The binder, a nanobody, covered a helical surface on a polyprenyl synthetase from Pseudomonadaceae, where aromatic and aliphatic side chains lay among charged ones. No binding was measured, and every structure and outcome here came from a prediction model.

Target sequence: MQVYARAIGLAFQVQDDILDVESDTATLGKRQGADIARDKPTYPALLGLEAAKHYALELRDQALQALSPFDAAAEPLRQLARYIVERRH

Starting nanobody: QVQLQESGGGLVQAGGSLRLSCAASGSTSGIVGMGWYRQAPGKQREFVAISFTRSTVYAGSVKGRFTISRDNAKNTVYLQMNSLEPEDTAVYYCNVMTLYGDYWGQGTQVTVSA

Modelled complex:
Amino acid sequence: MQVYARAIGLAFQVQDDILDVESDTATLGKRQGADIARDKPTYPALLGLEAAKHYALELRDQALQALSPFDAAAEPLRQLARYIVERRH
Amino acid sequence: QVQLQESGGGLVQAGGSLRLSCAASGSTSGIVGMGWYRQAPGKQREFVAISFTRSTVYAGSVKGRFTISRDNAKNTVYLQMNSLEPEDTAVYYCNVMTLYGDYWGQGTQVTVSA
């Protein structure tokens, strides 16, 4: 489960960064009150947008692989991994 | 911790070729991607190429000229640089992305003379 949690956390971070680049609406609504500048690069800034998307998919695959020893009881966790990289908000 | 050993840089004439190597050692079980960045004097570090398990991505400026490859048994990534131009002159940094942190090499100088 530790590998799953790591991969999911990174995938979520990478996908959030991608969505911020691709969507002004989410940025506009959130940035007014909490838009404190942070001096660290986003994954799209570090990798470029194309490579950041591939990284998110790679992290999804790492999360799914970590769940391969488990049965259908882990299916909600598998669905979460897929949802993170497919979500648009 | 992951330790990175870069090699293969140097001086080459325009149109020439170089092959960079980067070997990862230490806690390598969590490696997700291995790639290359470069930084020319007075410029920001820029992405060059990265290899993931099932995909590779190149910066547009090097596509068709550079080829990234890996030897997973040695945890080593290579960058074959062909048709080098003076604009490719930079310090080239190995980057290894893992589930537990991202690691950078010390850099290797590539100089392309006209």

Numbering runs sequentially along each chain, without an antibody scheme. Each design was built on the best one so far, called the working design, and compared with it. Mutations were always in the binder, and the residues they contacted were the target's.

The first design changed valine 32 to tryptophan in CDR1, where the valine rested against Tyr55 and Glu58. This rendered the binder far less potent in the prediction. No reliable pose emerged, perhaps because the indole was too large for a space that held a valine.

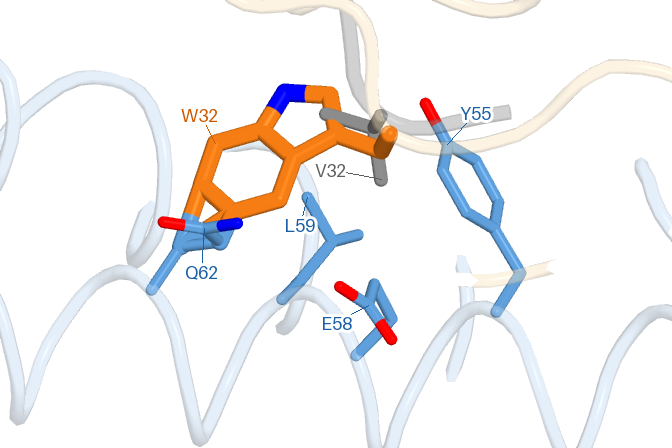
Valine 32 to tryptophan near Tyr55, Glu58 and Gln62, with the old side chain gray, the new one orange and target residues blue. The close-ups each come from a single predicted structure, whose polar contacts are dashed; the text follows the consensus of the predictions, so the two can differ.

The second design combined phenylalanine 52 to tyrosine, threonine 53 to serine, tyrosine 100 to arginine and aspartate 102 to alanine. In CDR2, Phe52 lay against His54, Tyr55 and Glu58, and Thr53 hydrogen-bonded to Glu58. In CDR3, Tyr100 leaned on Arg6, while Asp102 grazed Tyr43 and Tyr55. With these mutations, predicted binding came out much weaker, and the model could not place the binder with confidence. An arginine facing Arg6 might have been repelled, but no single cause could be identified.

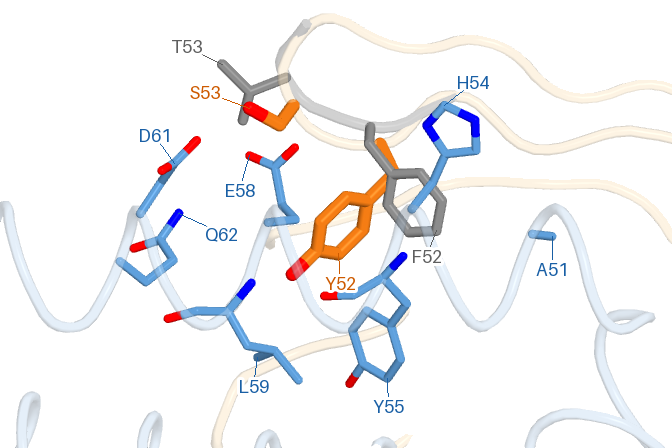
Phenylalanine 52 to tyrosine and threonine 53 to serine, overlaid on the earlier pose near His54, Tyr55 and Glu58.

Next came threonine 53 to tryptophan and arginine 54 to glycine, replacing the hydrogen-bond partner of Glu58 and a salt-bridge partner of Asp61. Adding these was expected to weaken binding greatly. The pose was uncertain, and losing polar partners for both acidic residues was a plausible reason.

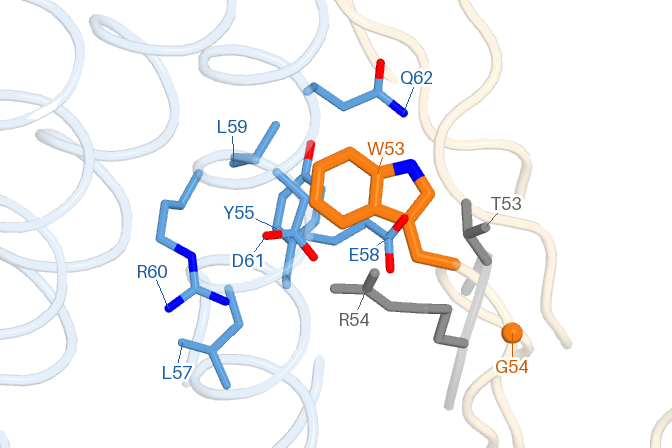
Threonine 53 to tryptophan and arginine 54 to glycine, overlaid on the earlier pose near Glu58 and Asp61.

Consider phenylalanine 52 to lysine with leucine 99 to proline. The ring had covered His54, Tyr55 and Glu58, and the CDR3 leucine had touched Ala7. Modelled affinity fell far below that of the working design, with no dependable complex. Burying a charge or constraining CDR3 with proline could each have been costly.

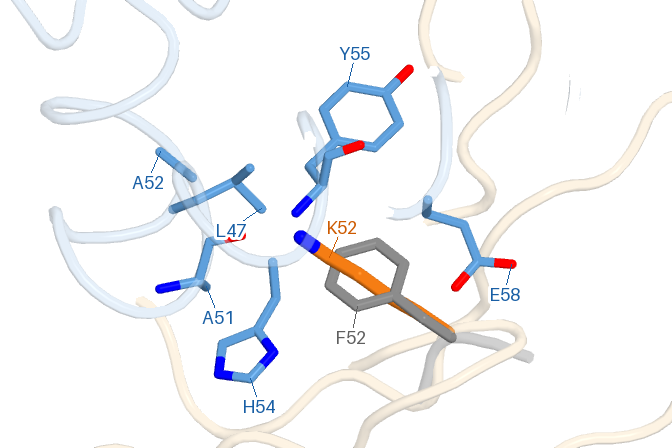
Phenylalanine 52 to lysine, overlaid on the earlier pose near His54, Tyr55 and Glu58.

Another design paired serine 55 to threonine with tyrosine 100 to glutamate. The CDR2 serine had touched and hydrogen-bonded to His54, and the tyrosine had lain against Arg6. The mutant showed diminished predicted binding. Glu100 formed a salt bridge with Arg6, while Thr55 kept contact with His54 but lost the hydrogen bond. The new charge pair apparently did not repay the loss of that bond, the aromatic ring, or both.

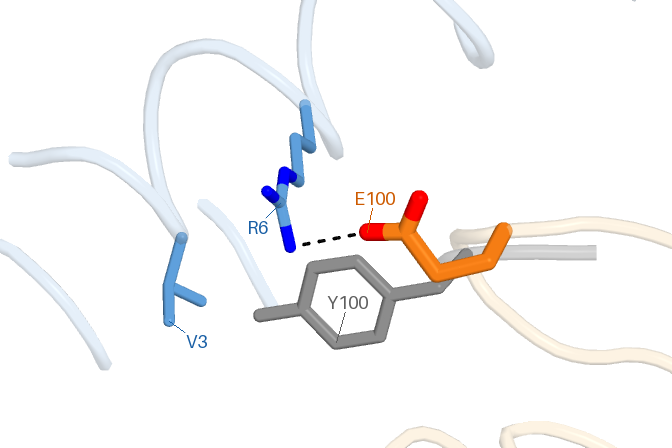
Tyrosine 100 to glutamate beside Val3 and Arg6.

Phenylalanine 52 to tyrosine was then tried alone, on the ring facing His54, Tyr55 and Glu58. It left the binder about as potent as before in the model and was not carried forward. The tyrosine kept those contacts and added a hydrogen bond to the backbone of Ala51, which may only have offset the cost of taking its hydroxyl out of water. The second design's result therefore probably involved its other mutations.

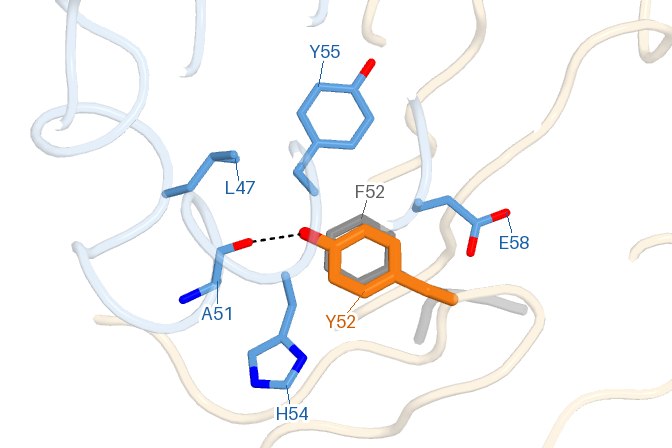
Phenylalanine 52 to tyrosine near Ala51, His54, Tyr55 and Glu58.

The following design made leucine 99 to isoleucine and aspartate 102 to tyrosine. The leucine had touched Ala7, and the aspartate had only brushed Tyr43 and Tyr55. With this pair, computed binding came out stronger, and it became the working design. Ile99 now met Arg6, Leu59 and Gln62, and Tyr102 settled against Tyr43, Leu46 and Leu47, a nonpolar patch that likely suited a ring better than a carboxylate. The backbones of the binder's Thr98 and Gly101 also gained hydrogen bonds to Tyr55. The loop seemed better seated, though the credit could not be divided.

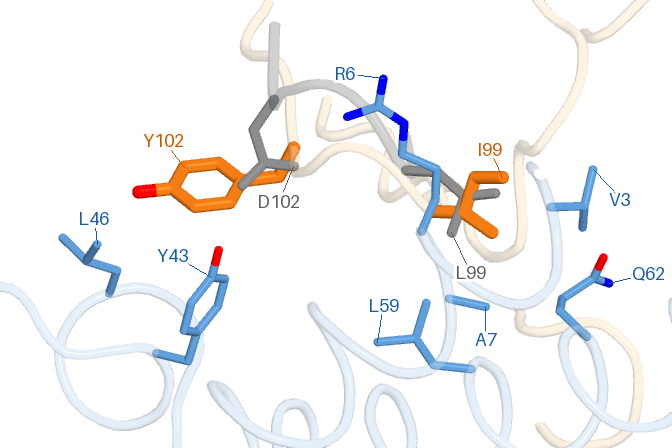
Leucine 99 to isoleucine and aspartate 102 to tyrosine among Arg6, Tyr43, Leu46, Leu59 and Gln62.

Then came phenylalanine 52 to isoleucine, threonine 53 to arginine, isoleucine 99 to leucine and tyrosine 102 to tryptophan. These disturbed the CDR2 contacts with His54, Tyr55 and Glu58, along with the CDR3 contacts around Leu59 and Tyr43. Adding them was predicted to make binding far weaker. No credible pose remained, and with both loops altered the cause was unresolved.

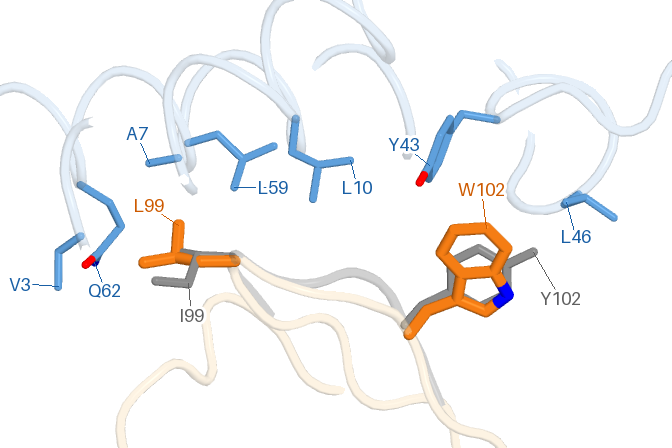
Tyrosine 102 to tryptophan and isoleucine 99 to leucine, overlaid on the earlier pose near Tyr43, Leu46 and Leu59.

Take methionine 97 to leucine, at a CDR3 position nestled against Leu47 and Tyr55. Predicted affinity rose relative to the working design, and the mutation was kept. Leucine touched the same residues, so the contacts did not explain the gain. It may have filled the space with less flexibility to lose on binding.

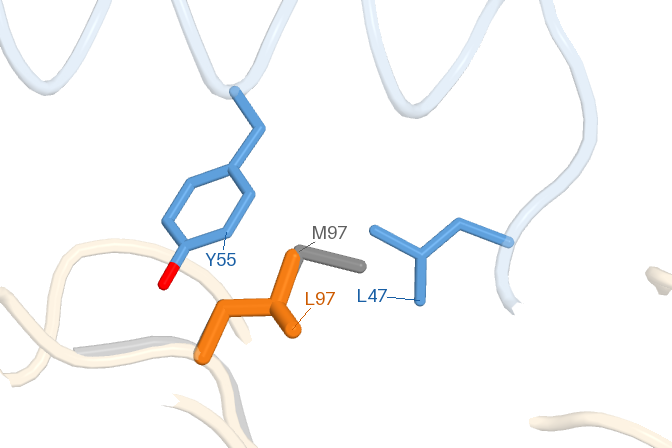
Methionine 97 to leucine beside Leu47 and Tyr55.

Valine 32 to proline was combined with leucine 97 to valine. Val32 had been touching Tyr55, Glu58 and Gln62, and Leu97 had been touching Leu47 and Tyr55. This mutant's modelled binding was sharply diminished. Val97 kept its partners, but Pro32 lost Tyr55, and backbone hydrogen bonds from the binder's Arg54 to Glu58 and Gly101 to Tyr55 disappeared. Either mutation might have shifted the loops around Tyr55.

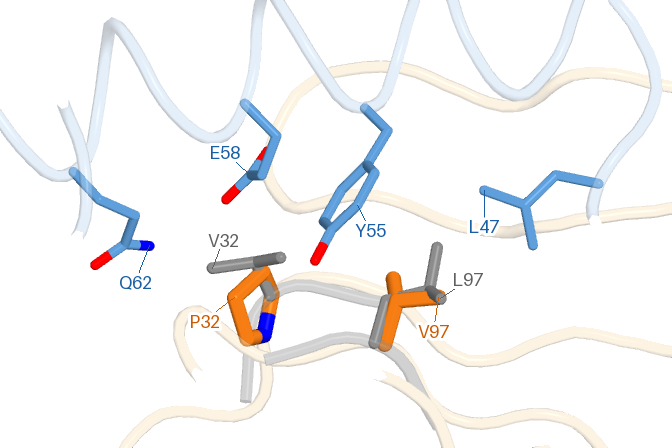
Valine 32 to proline and leucine 97 to valine near Leu47, Tyr55, Glu58 and Gln62.

The next design introduced threonine 53 to proline, valine 57 to methionine, asparagine 95 to leucine and tyrosine 100 to phenylalanine. Thr53 had hydrogen-bonded to Glu58, Val57 in CDR2 had touched Glu50 and His54, Asn95 in CDR3 had skimmed Leu47, and Tyr100 had rested on Arg6. Together they rendered the binder more potent in the prediction, giving a new working design.

Pro53 lay against Glu58 without the threonine's hydrogen bonds, so those were evidently dispensable here. Met57 reached Ala51 as well as its former partners, Leu95 still made little contact, and Phe100 stayed on Arg6. The binder's framework Trp104 also came against Leu46. Broader nonpolar contact or a stiffer CDR2 could have helped, but no mutation was tested separately.

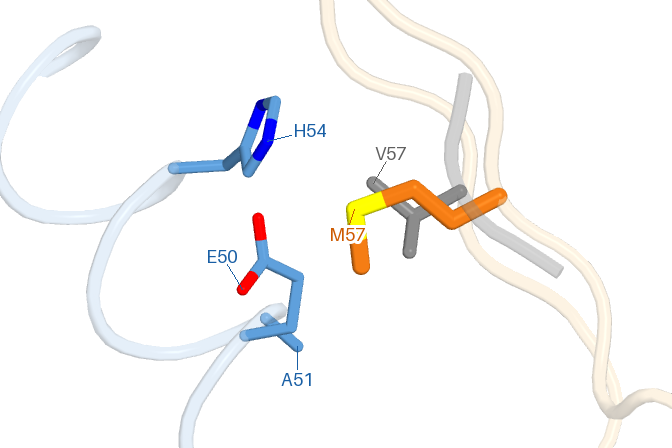
Valine 57 to methionine near Glu50, Ala51 and His54.

A further design made phenylalanine 52 to leucine, leucine 95 to isoleucine, phenylalanine 100 to tryptophan and tyrosine 102 to phenylalanine. The old residues had respectively covered His54, Tyr55 and Glu58, grazed Leu47, leaned on Arg6, and touched Tyr43 and Leu46. With these mutations, expected binding came out far weaker. Ile95 and Trp100 kept the same partners and Phe102 added Leu47, but Leu52 no longer reached Tyr55. The binder's Trp104 left Leu46, and its Arg54 came near the target's like-charged Arg60. Losing the ring at 52 was one plausible cause.

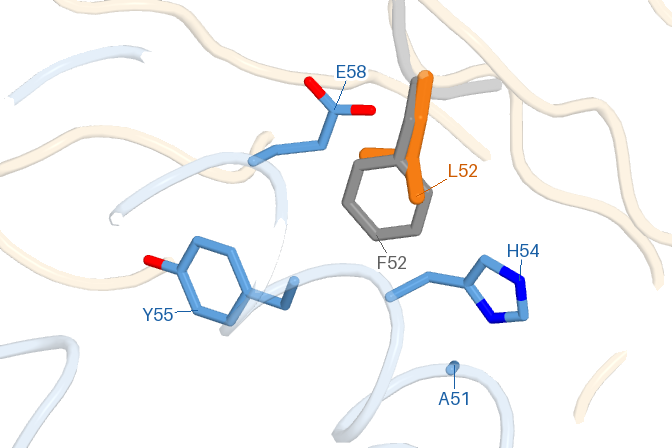
Phenylalanine 52 to leucine near His54, Tyr55 and Glu58.

Phenylalanine 52 to arginine, proline 53 to arginine, isoleucine 99 to glutamate and tyrosine 102 to isoleucine followed. The first two positions had covered the area around Glu58, Ile99 had met Val3, Arg6, Leu59 and Gln62, and Tyr102 had met Tyr43 and Leu46. Adding this set was computed to weaken binding greatly, and no trustworthy pose resulted. Although opposite charges lay nearby, the charged replacements probably could not stand in for close nonpolar packing.

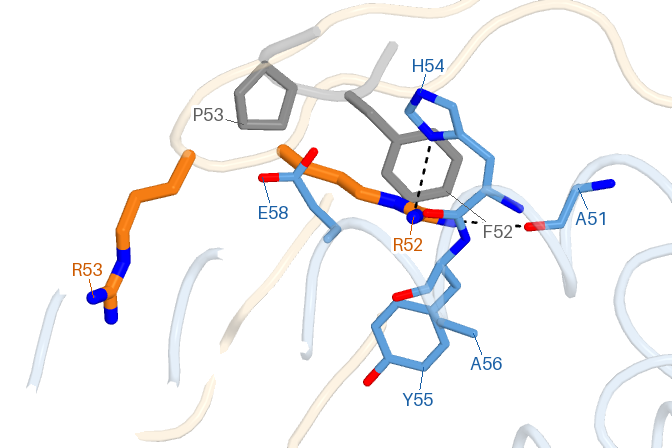
Phenylalanine 52 to arginine and proline 53 to arginine near His54, Tyr55 and Glu58.

Consider arginine 54 to threonine with leucine 97 to isoleucine. The arginine had formed salt bridges with Glu58 and Asp61, and the leucine had sat against Leu47 and Tyr55. Predicted affinity dropped far below the working design's. Thr54 hydrogen-bonded to Glu58 but could not replace the salt bridges. Ile97 kept its partners, yet the binder's Ile99 lost Leu59 and its Gly101 lost the bond to Tyr55. That bond had also vanished in the design carrying Val97, suggesting that branching next to the backbone at 97 displaced CDR3.

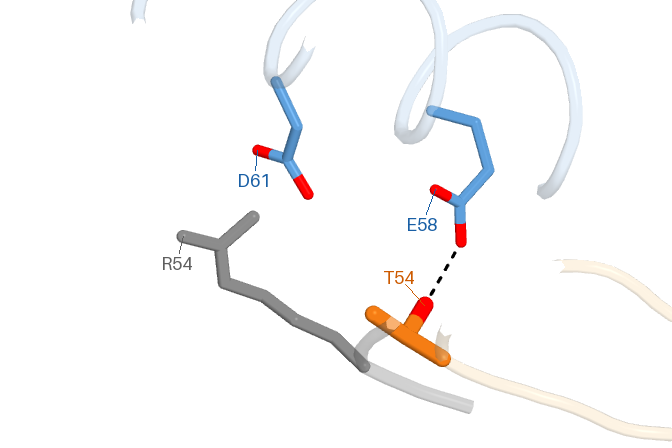
Arginine 54 to threonine beside Glu58 and Asp61.

Another design joined serine 55 to leucine, leucine 95 to tyrosine, threonine 98 to arginine and glycine 101 to serine. Ser55 had hydrogen-bonded to His54, Leu95 had brushed Leu47, and the backbones of Thr98 and Gly101 had bonded to Tyr55. The mutant's predicted binding was greatly diminished, with no convincing placement. Leucine could not supply the serine's hydrogen bond, and the larger residues may have crowded CDR3.

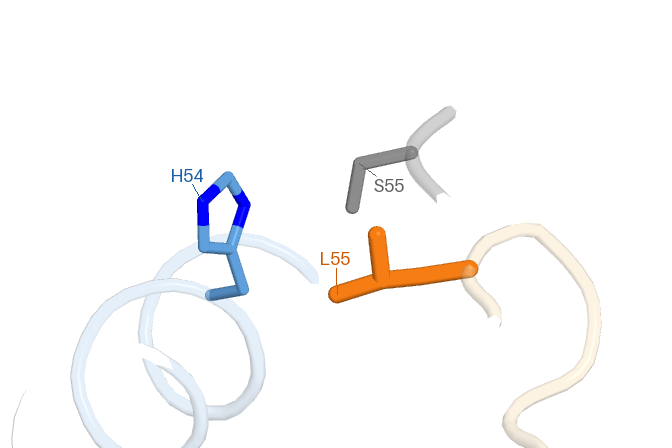
Serine 55 to leucine beside His54.

Phenylalanine 52 to asparagine was tested alone, again at the ring covering His54, Tyr55 and Glu58. It rendered the binder far less potent in the model, which found no reliable pose. A small amide probably could not cover this surface, whereas tyrosine had preserved both the ring and the predicted binding.

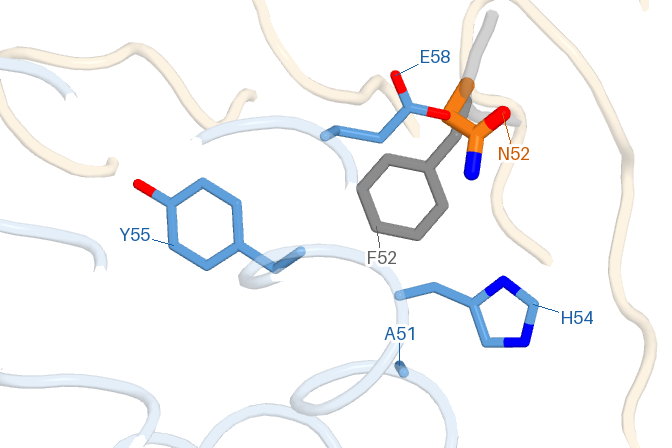
Phenylalanine 52 to asparagine, overlaid on the earlier pose near His54, Tyr55 and Glu58.

The best design overall carried Pro53, Met57, Leu95, Leu97, Ile99, Phe100 and Tyr102. It had a confidently modelled interface and was predicted to bind far better than the starting nanobody.

Final sequence: QVQLQESGGGLVQAGGSLRLSCAASGSTSGIVGMGWYRQAPGKQREFVAISFPRSTMYAGSVKGRFTISRDNAKNTVYLQMNSLEPEDTAVYYCLVLTIFGYYWGQGTQVTVSA

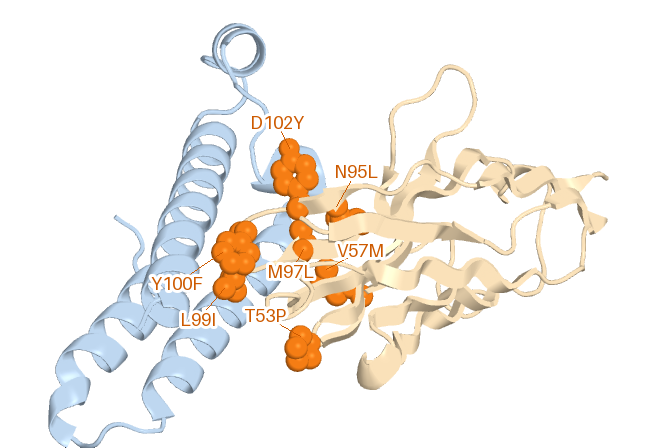
The final complex, with the target pale blue, the binder pale orange and side chains that differ from the start as orange spheres.

The predictions favored a binder that enclosed the target's Tyr55, using an aromatic ring at 52, a compact valine at 32, leucine at 97, and backbone hydrogen bonds from Thr98 and Gly101. Polar partners came from the binder's Arg54, facing Glu58 and Asp61, and its Ser55, facing His54.

Around that center, the favored side chains were largely nonpolar, though several arrived together and shared the credit. Ile99 fitted near the target's Leu59, Phe100 against Arg6, Pro53 against Glu58 and Met57 over Ala51. The binder's Tyr102, with framework Tyr37 and Trp104, covered the patch formed by Tyr43, Leu46 and Leu47.

The clearest things to avoid were tryptophan at 32 and asparagine at 52, each tested alone. Combined mutations also argued against other nonaromatic residues at 52, valine or isoleucine at 97, removing Arg54 or Ser55, and trading packed side chains for charges simply because an opposite charge lay nearby.